Nanobody swaps against a C-type lysozyme inhibitor domain

The target is a C-type lysozyme inhibitor domain-containing protein from Burkholderiales.

Target sequence: MTHSRSALAACAVLALLGSASANAAPAPGHYDARLCVATSDAAPSCGPARVDWRSGQRVQVQISDVVYRLKLHSSQLDVVLMQGSMQLDEFSADYAWQGDTLQFADRDKGARYELQLGARKR

Starting nanobody, numbered sequentially along its chain: DVQLVESGGGLVQAGGSLGLSCAASGTIVKYYIAGWYRQAPGKQREMVATSSSTGKAFYADSAKGRFTISRDNAKNTVYLQMNSLKPEDTAVYYCNYLSIYFLPNFPTYWGQGTQVTVSS

Co-folded model of the target and the binder:
């Protein structure tokens, strides 16, 4: 009976760890968004984007006729840049969430990205 | 602005080879995507090859195994080596640069084109 303290300790530990809700991906769906990119040599450049957040942490970010295909893993994401059926570029990056903003960097190019999710559509 | 000048076109027999080059001048942004496109008479312009900002190459199915894109970033020049040429490769060949950091519309710069004619 006295070893029921393990349930108490587990509950306290889980409460103190802040239960992963801060790291949860957005619900699947379509979002209005804004994508910003900055380099060490220039001010941020931003534009409106349309986002299709799919199951399995697969994301399509469309700007004009170009699509960033993202795949989020536990600590890194993969990026494939597409124009129609042609692949134009690819890289991998560490990422972080700041509220509804997904932040990642292309270290080889010194570019930093912010995907600022807005309202979920539909 | 960026100005692009293609060169190296000409007349070649089927099965032959040509090397195209595209020299860029003016203000060039870091980490651009280079591409080669072609347009045959009466047809839509089609992508042939692209070189990513880190030099990875991607090809249209019609070009795979025969064409090679490469770049010399120190000279701001991109190349298209075309081997095993066919009459179907006859077209005006254009290079372009795509600037990937100027949202929301990725600025694209085009050359004036160079004619490639492959005789049977």
């Amino acid at each position: 009976m006295t070893h029921s303290r393990s349930a108490l300790a587990a509950c306290a530990v889980l409460a103190l760890l802040g239960s992963a809700s801060a790291n949860a991906a957005p619900a699947p769906g379509h979002y209005d968004a804004r994508l910003c990119v900055a380099t060490s040599d220039a001010a941020p450049s931003c534009g409106p984007a349309r986002v299709d957040w799919r199951s399995g942490q697969r994301v399509q970010v469309q700007i004009s006729d170009v699509v960033y295909r993202l795949k989020l893993h536990s600590s890194q994401l993969d990026v494939v840049l597409m124009q129609g059926s042609m692949q134009l570029d690819e890289f991998s990056a560490d990422y972080a969430w700041q509220g509804d903003t997904l932040q990642f960097a292309d270290r080889d190019k010194g570019a930093r990205y912010e995907l600022q999710l807005g309202a979920r559509k539909r | 602005d960026v100005q692009l000048v293609e060169s190296g076109g000409g007349l070649v027999q089927a099965g032959g080879s040509l090397g195209l080059s595209c020299a860029a001048s003016g203000t060039i942004v870091k980490y651009y995507i280079a591409g080669w496109y072609r347009q045959a008479p009466g047809k839509q312009r089609e992508m042939v090859a692209t070189s990513s900002s880190t030099g990875k190459a991607f090809y249209a199915d019609s070009a795979k195994g025969r064409f090679t894109i490469s770049r010399d970033n120190a000279k701001n020049t991109v190349y298209l080596q075309m081997n095993s040429l066919k009459p179907e490769d006859t077209a005006v060949y254009y290079c372009n640069y795509l600037s990937i950091y100027f949202l929301p519309n990725f600025p694209t710069y085009w050359g004036q084109g160079t004619q490639v004619t492959v005789s049977s």

All structures and effects on binding here are computed predictions, not measurements.

1. Problem: What does Y31N/L98R/F106V do to the starting binder? Solution: It is expected to enhance affinity, and the result becomes the parent, on which further swaps are made. In CDR3, Leu98 rests on target Leu88, whereas Arg98 forms a salt bridge with target Asp65 and a hydrogen bond with Gln83. Binder Asn31 bonds to the backbone of target Lys109, and Val106 stays against target Val66. The added polar pairings plausibly help, though no swap is tested alone.

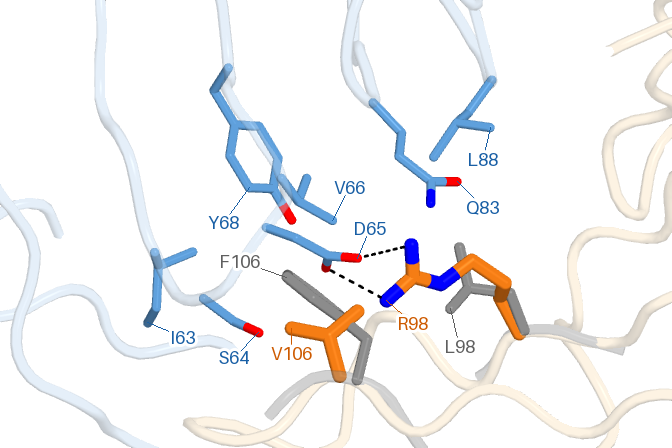
F106V and L98R near target Asp65, Val66 and Gln83, with old side chains gray, new ones orange and target residues blue. In every panel, a dashed line is a polar contact in that particular model; the text goes by what most predictions agree on, which may be fewer bonds.

2. Problem: How does S53V/F58I/Y101R/F102L fare? Solution: It is expected to reduce affinity sharply, so the parent stays. Binder Phe58 lies along the target strand from Gln87 to Glu90, but Ile58 reaches only Glu90. Binder Arg101 trades tyrosine's contacts with target Val37, Thr39 and Ala111 for Ala42, and the nanobody shifts. Losing these broad aromatic surfaces is a likely cause.

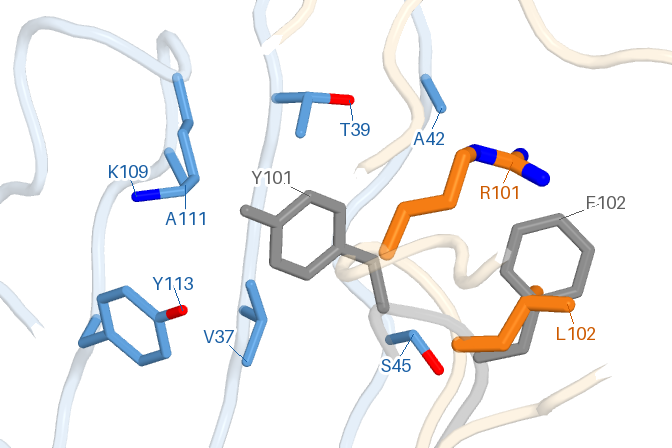
Y101R and F102L near target Val37, Thr39, Ala42 and Ser45.

3. Problem: What follows from P104F/N105S in CDR3? Solution: Reduced affinity is expected, and the pair is dropped. Binder Phe104 covers more of the target than proline, adding Cys46, Gly47 and Ile63. However, Ser105 loses the backbone hydrogen bond to target Ser64, and binder Leu103 loses packing against target Ser45 and Cys46. Proline's rigidity may help position its neighbors.

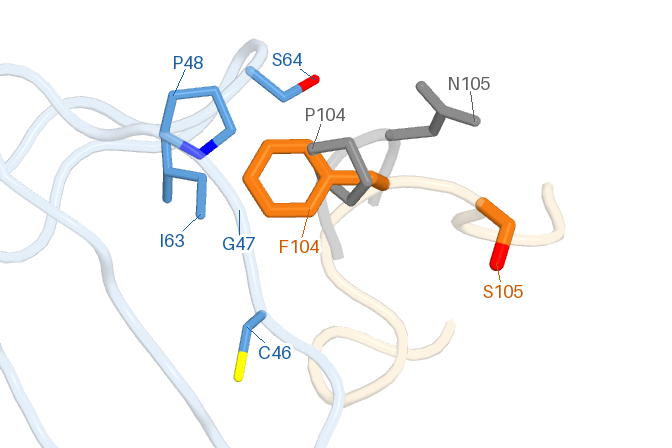
P104F and N105S beside target Cys46, Pro48, Ile63 and Ser64.

4. Problem: What is the effect of S52K/S53Q/I100W? Solution: This step is expected to reduce affinity greatly and is discarded. In the parent, Ser52 touches target Asp89 and Ile100 touches target Leu81. Larger side chains might crowd these sites, but the variant cannot be placed reliably on the target, so contacts cannot explain the loss.

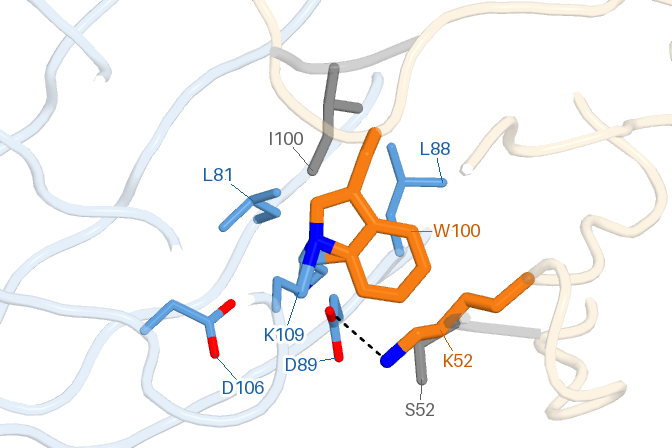
S52K and I100W with target Leu81, Leu88 and Asp89.

5. Problem: How does S53K/Y101M/L103T compare with the parent? Solution: Affinity is expected to fall, and the parent is kept. Binder Leu103 sits against a hydrophobic target patch that includes Leu35, Val37 and Ile63. The smaller, polar Thr103 retains only target Ser45 and Cys46, while binder Met101 keeps target Val37 and Thr39 but loses Ala111. Poorer coverage of nonpolar surface may be the cost.

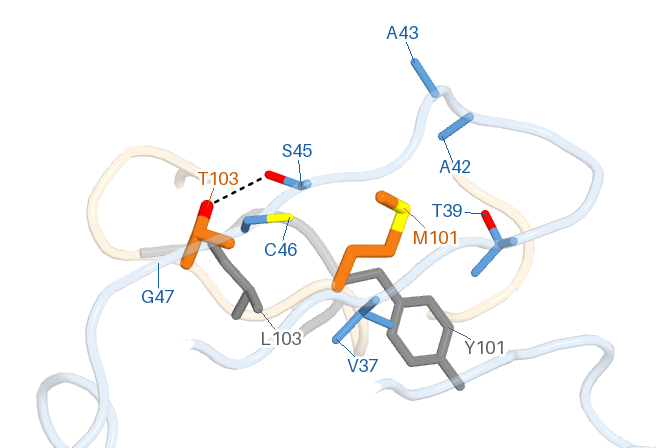
L103T and Y101M near target Val37, Thr39, Ser45 and Cys46.

6. Problem: What happens with T54D/V106F? Solution: The pair is expected to enhance affinity and is carried forward. In CDR2, Asp54 keeps threonine's packing against target Lys109 and adds a salt bridge to it, despite lying near the target's negative Asp89. The restored binder Phe106 reaches target Ile63 as well as Ser64 and Val66. Either gain could outweigh the hydrogen bonds lost elsewhere.

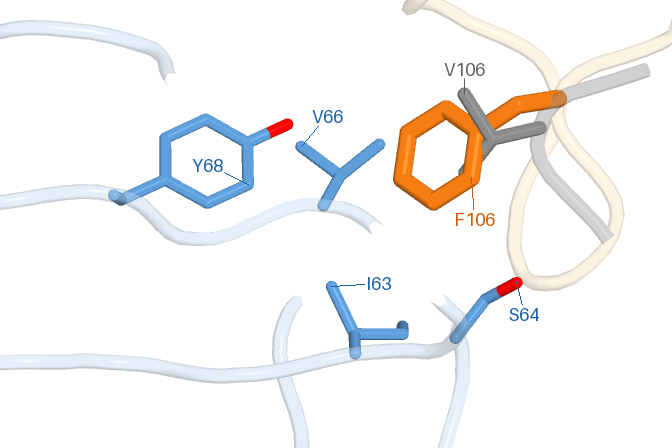
V106F beside target Ile63, Ser64, Val66 and Tyr68.

7. Problem: Where does T50I/D54E/R98H/F106Y lead? Solution: It is expected to reduce affinity, leaving the parent in place. Binder Ile50 lacks the hydroxyl that bonds to the backbone of target Gln87, and His98 loses arginine's links to target Asp65 and Gln83. The binder shifts, taking Tyr106 to target Val37 and Thr39, while Glu54 still pairs with target Lys109. The lost polar anchors probably matter.

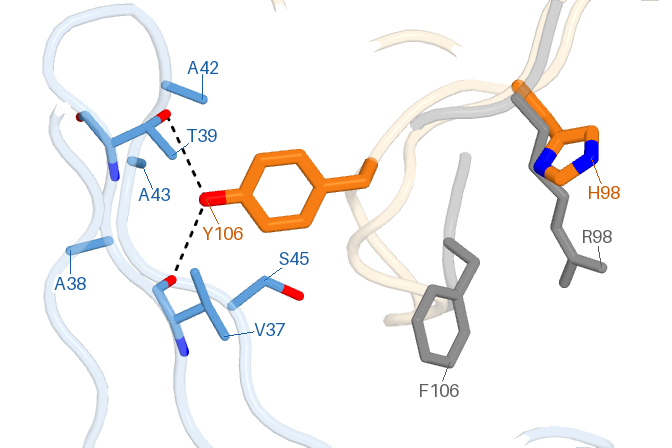
F106Y and R98H with target Val37, Thr39 and Ser45, the old binder overlaid on the new pose.

8. Problem: What does S53R/F58W/Y101G/F106L change? Solution: Lower affinity is expected, and the swaps are set aside. Binder Trp58 covers the same target strand as phenylalanine. Gly101, however, has no side chain to lay against target Val37, Thr39 and Ala111, and binder Leu106 leaves the target's Ile63 patch for Ser45. This points toward CDR3 without clearing tryptophan.

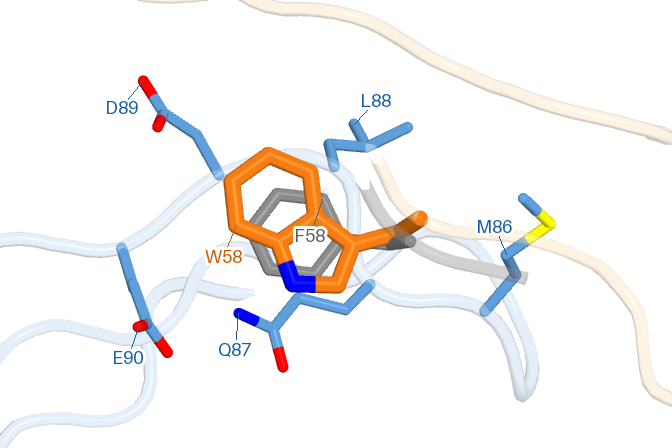
F58W along target Met86 to Glu90.

9. Problem: How does the binder respond to I28S/N31R/F102R? Solution: A large reduction in affinity is expected, so the parent stands. Binder Arg31 forms a salt bridge with target Asp41, and Arg102 forms one with target Asp65. Yet the nanobody moves, and its framework Met47 leaves target Gln83, Met86 and Leu88. Binder Ile28 has no stable target contact, so any cost of replacing it may be indirect, perhaps through the shape of CDR1.

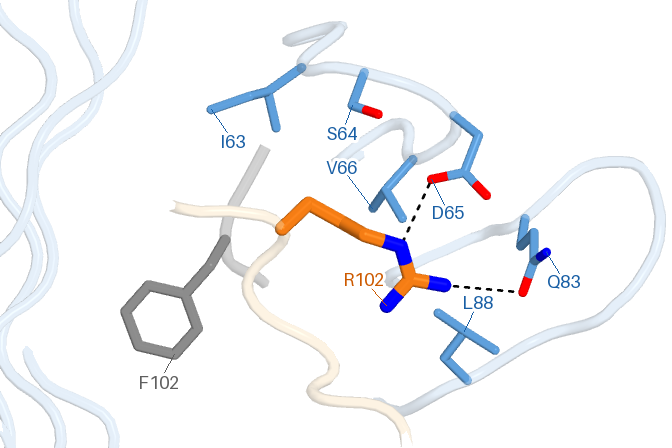
F102R near target Asp65, Val66 and Gln83, the old binder overlaid on the new pose.

10. Problem: What comes of N31R/S53P/F102R/L103I? Solution: This step is expected to enhance affinity and gives the new parent. Unlike the now disengaged Asn31, binder Arg31 reaches target Asp41, Thr39 and the Lys109 backbone. Binder Pro53 settles against target Lys109, and Ile103 keeps target Leu35, Val37 and the backbone bond to Ser45. Binder Arg102 only grazes target Ser45. Both arginines also appear in step 9, so the accompanying swaps seem to decide the outcome.

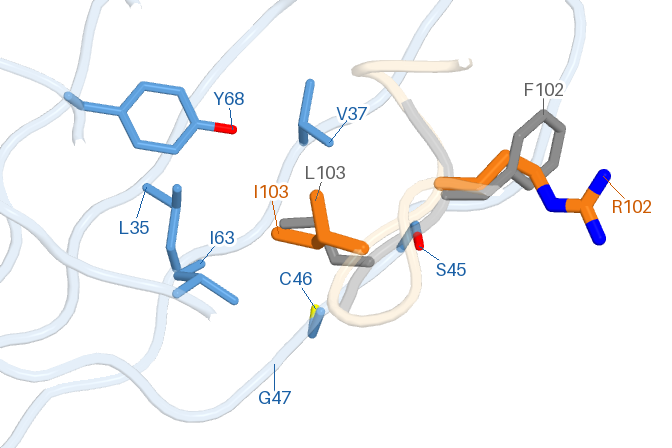
L103I and F102R near target Leu35, Val37, Ser45 and Cys46.

11. Problem: What does R31D/T50H/F58L/Y59F do? Solution: It is expected to reduce affinity steeply and is not kept. Reversing the charge at binder position 31 removes the salt bridge to target Asp41. Binder His50 and Leu58 both end up on target Met86, giving up the Gln87 backbone bond and the long strand contact. The nanobody shifts and its Asp54 loses target Lys109, so several losses probably combine.

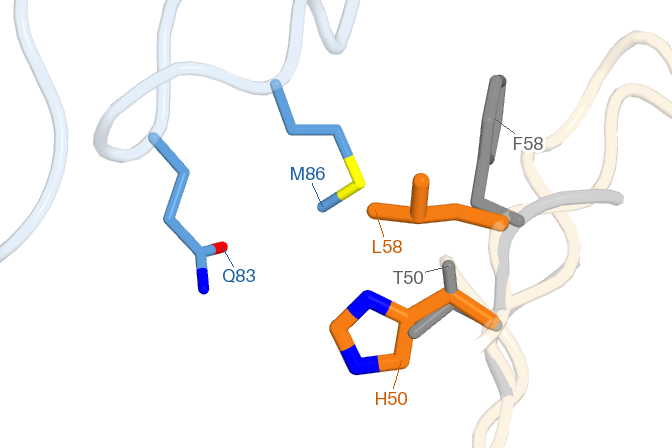
F58L and T50H near target Gln83 and Met86, the old binder overlaid on the new pose.

12. Problem: How does Y101F/I103L affect the design? Solution: Affinity is expected to drop sharply, and the parent remains. Binder Phe101 keeps tyrosine's packing partners, but the nanobody shifts, losing the bonds from its position 103 to target Ser45 and from Thr50 to target Gln87. Because Leu103 serves in earlier parents, suspicion falls on the missing tyrosine hydroxyl, although the contacts reveal no role for it.

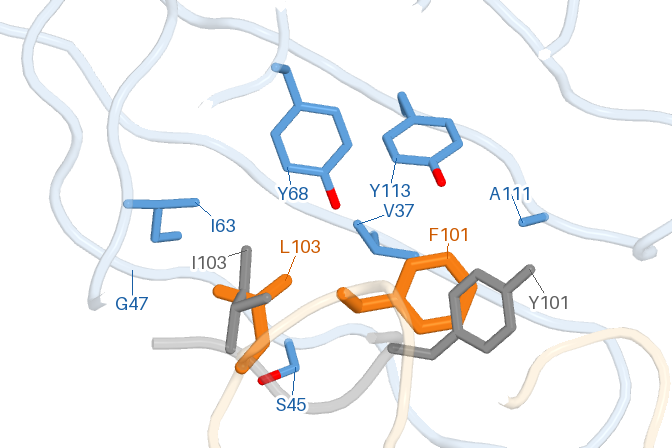
I103L and Y101F near target Val37, Ser45, Ala111 and Tyr113.

13. Problem: What is the result of K56I/F58V/R98Y? Solution: The swaps are expected to reduce affinity greatly and are dropped. Binder Ile56 and Val58 leave the target strand around Glu90 for the vicinity of Asp108. Neutral Tyr98 cannot form the salt bridge with target Asp65 and instead meets Leu81 and Asp89. The binder shifts, plausibly because CDR2 and CDR3 lose anchors together.

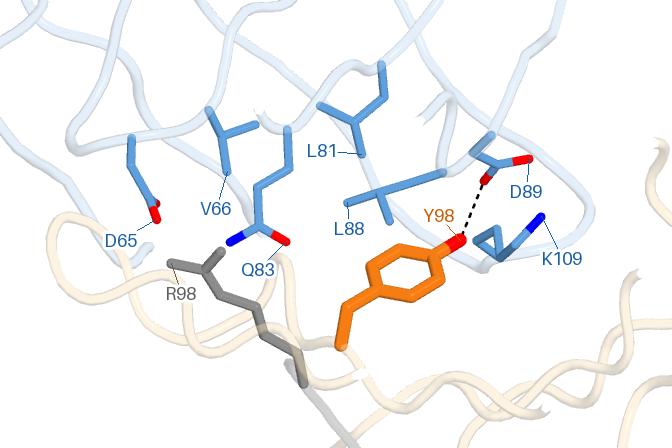
R98Y with target Asp65, Leu81, Gln83 and Asp89.

14. Problem: What about T50I/F58N in CDR2? Solution: Much lower affinity is expected, so the parent is retained. Both new side chains touch target Met86, replacing threonine's bond to the Gln87 backbone and the ring's contact along target Gln87 to Glu90. Binder Ser52 and Pro53 also lose their partners as the pose changes. This strand appears to suit a small hydrogen-bonding residue alongside an aromatic one.

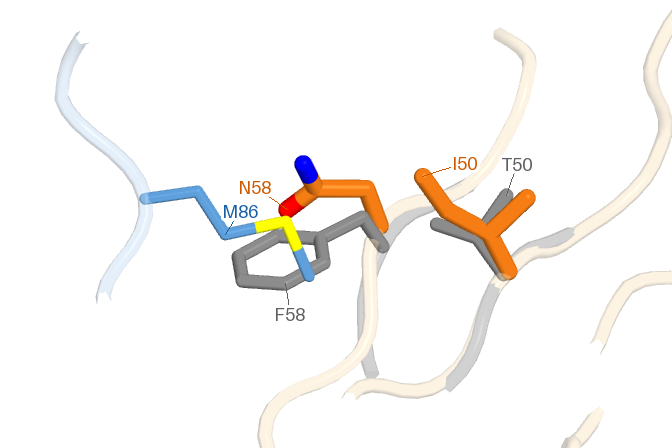
F58N and T50I beside target Met86, the old binder overlaid on the new pose.

15. Problem: How does P53H/R98W/I100N/R102I fare? Solution: This step is expected to reduce affinity substantially and goes no further. Binder Trp98 lies against target Val66 and Gln83 but offers Asp65 no charge. Polar Asn100 leaves target Leu81 for Lys109 and Tyr113. Binder His53 stays on target Lys109 and Ile102 gains target Val66 and Tyr68, apparently too little to compensate.

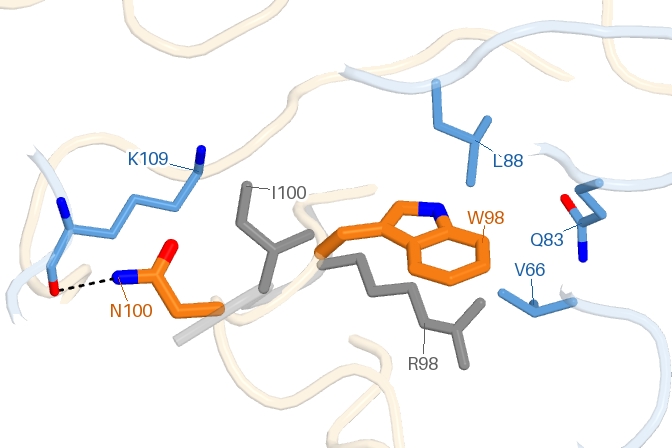
I100N and R98W near target Val66, Gln83 and Lys109, the old binder overlaid on the new pose.

16. Problem: What follows from I33R/T50N/Y59W/Y101L? Solution: A steep fall in affinity is expected, and the parent stays. Binder Asn50 still bonds to the target backbone, and Trp59 remains peripheral. Binder Arg33, however, brings a charged side chain against hydrophobic target Leu88, while Leu101 keeps target Thr39 but loses Val37 and Ala111. Either change could contribute.

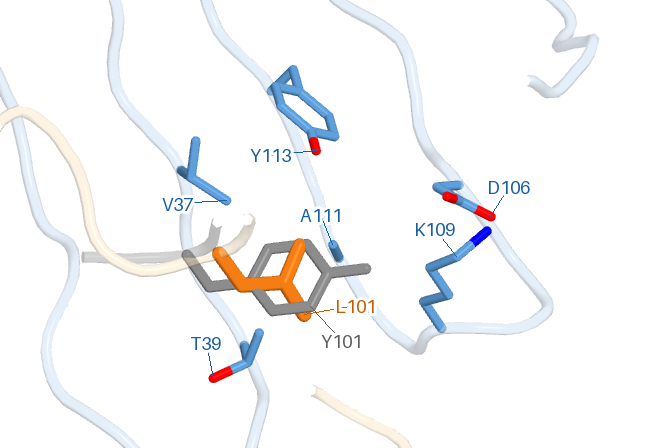
Y101L near target Val37, Thr39 and Ala111.

17. Problem: What does R98K/F106R do in CDR3? Solution: The pair is expected to reduce affinity strongly and is discarded. Binder Lys98 keeps the positive charge yet loses the salt bridge to target Asp65, suggesting that arginine's reach and branched tip matter. Binder Arg106 merely brushes target Ile63 and Val66, nonpolar residues that the phenylalanine ring covers.

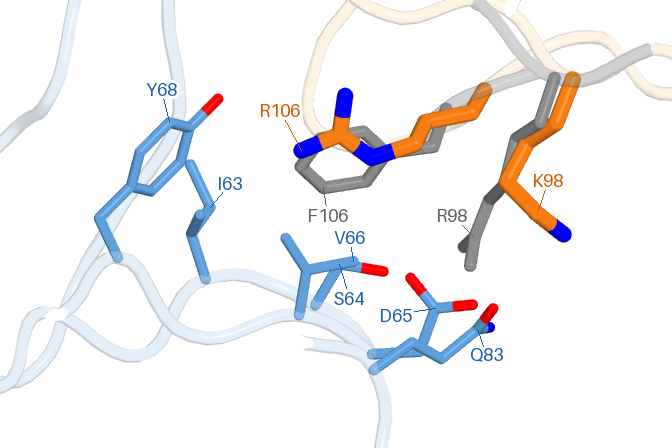
F106R and R98K near target Ile63, Asp65, Val66 and Gln83.

18. Problem: How does F58N/P104W compare with the parent? Solution: Greatly reduced affinity is expected, and neither swap is kept. Where proline touches target Gly47, Trp104 also spreads over target Leu35, Ser45, Cys46 and Ile63. But binder Asn58 leaves the target's Gln87 to Glu90 strand, and the nanobody docks differently. As in step 3, extra packing at position 104 seems unable to repay losses elsewhere.

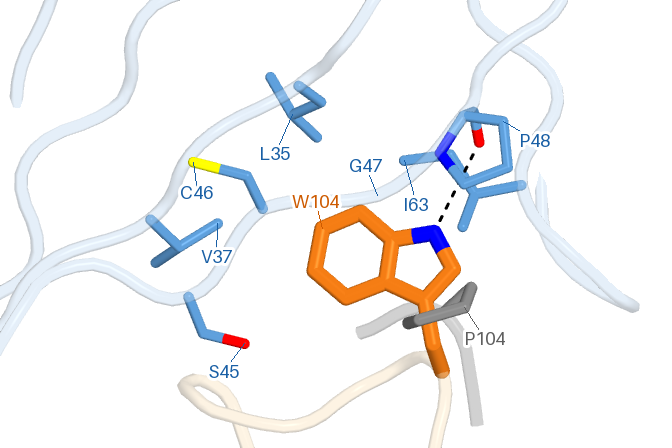
P104W near target Leu35, Cys46, Gly47, Pro48 and Ile63.

The best design comes from step 10 and is expected to have much higher affinity than the start. Built through steps 1, 6 and 10, it carries the net swaps Y31R/S53P/T54D/L98R/F102R/L103I, and its interface is predicted with confidence.

Final sequence: DVQLVESGGGLVQAGGSLGLSCAASGTIVKRYIAGWYRQAPGKQREMVATSSPDGKAFYADSAKGRFTISRDNAKNTVYLQMNSLKPEDTAVYYCNYRSIYRIPNFPTYWGQGTQVTVSS

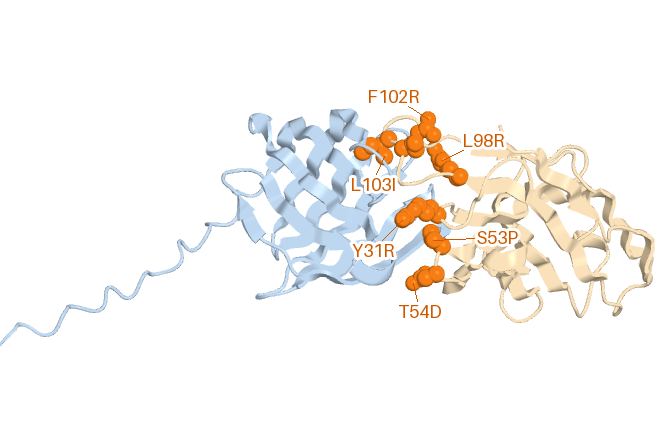
The final complex, with the target pale blue, the binder pale orange and side chains that differ from the start as orange spheres.

What does this target want from a binder? Since swaps always come in groups, each positional preference is an inference. The predictions favor charges matched to the target: binder Arg98 for target Asp65 and Gln83, binder Arg31 for target Asp41, and binder Asp54 for target Lys109. Along the target strand from Met86 to Glu90, they favor a binder with aromatic Phe58, hydrogen-bonding Thr50, small Ser52, and nonpolar Ile33 and Met47.

In CDR3, the predictions favor Ile100 against target Leu81, Tyr101 against target Val37, Thr39 and Ala111, and isoleucine or leucine at 103 against target Leu35 and Val37. They also favor keeping binder Pro104 and a hydrophobic residue at 106, such as phenylalanine, against target Val66.

They disfavor replacing binder Arg98 or Tyr101, even with close relatives, as well as removing the ring at 58, enlarging 104, or putting polar or charged side chains on the hydrophobic patches. New contacts that come with a displaced binder consistently accompany lower predicted affinity.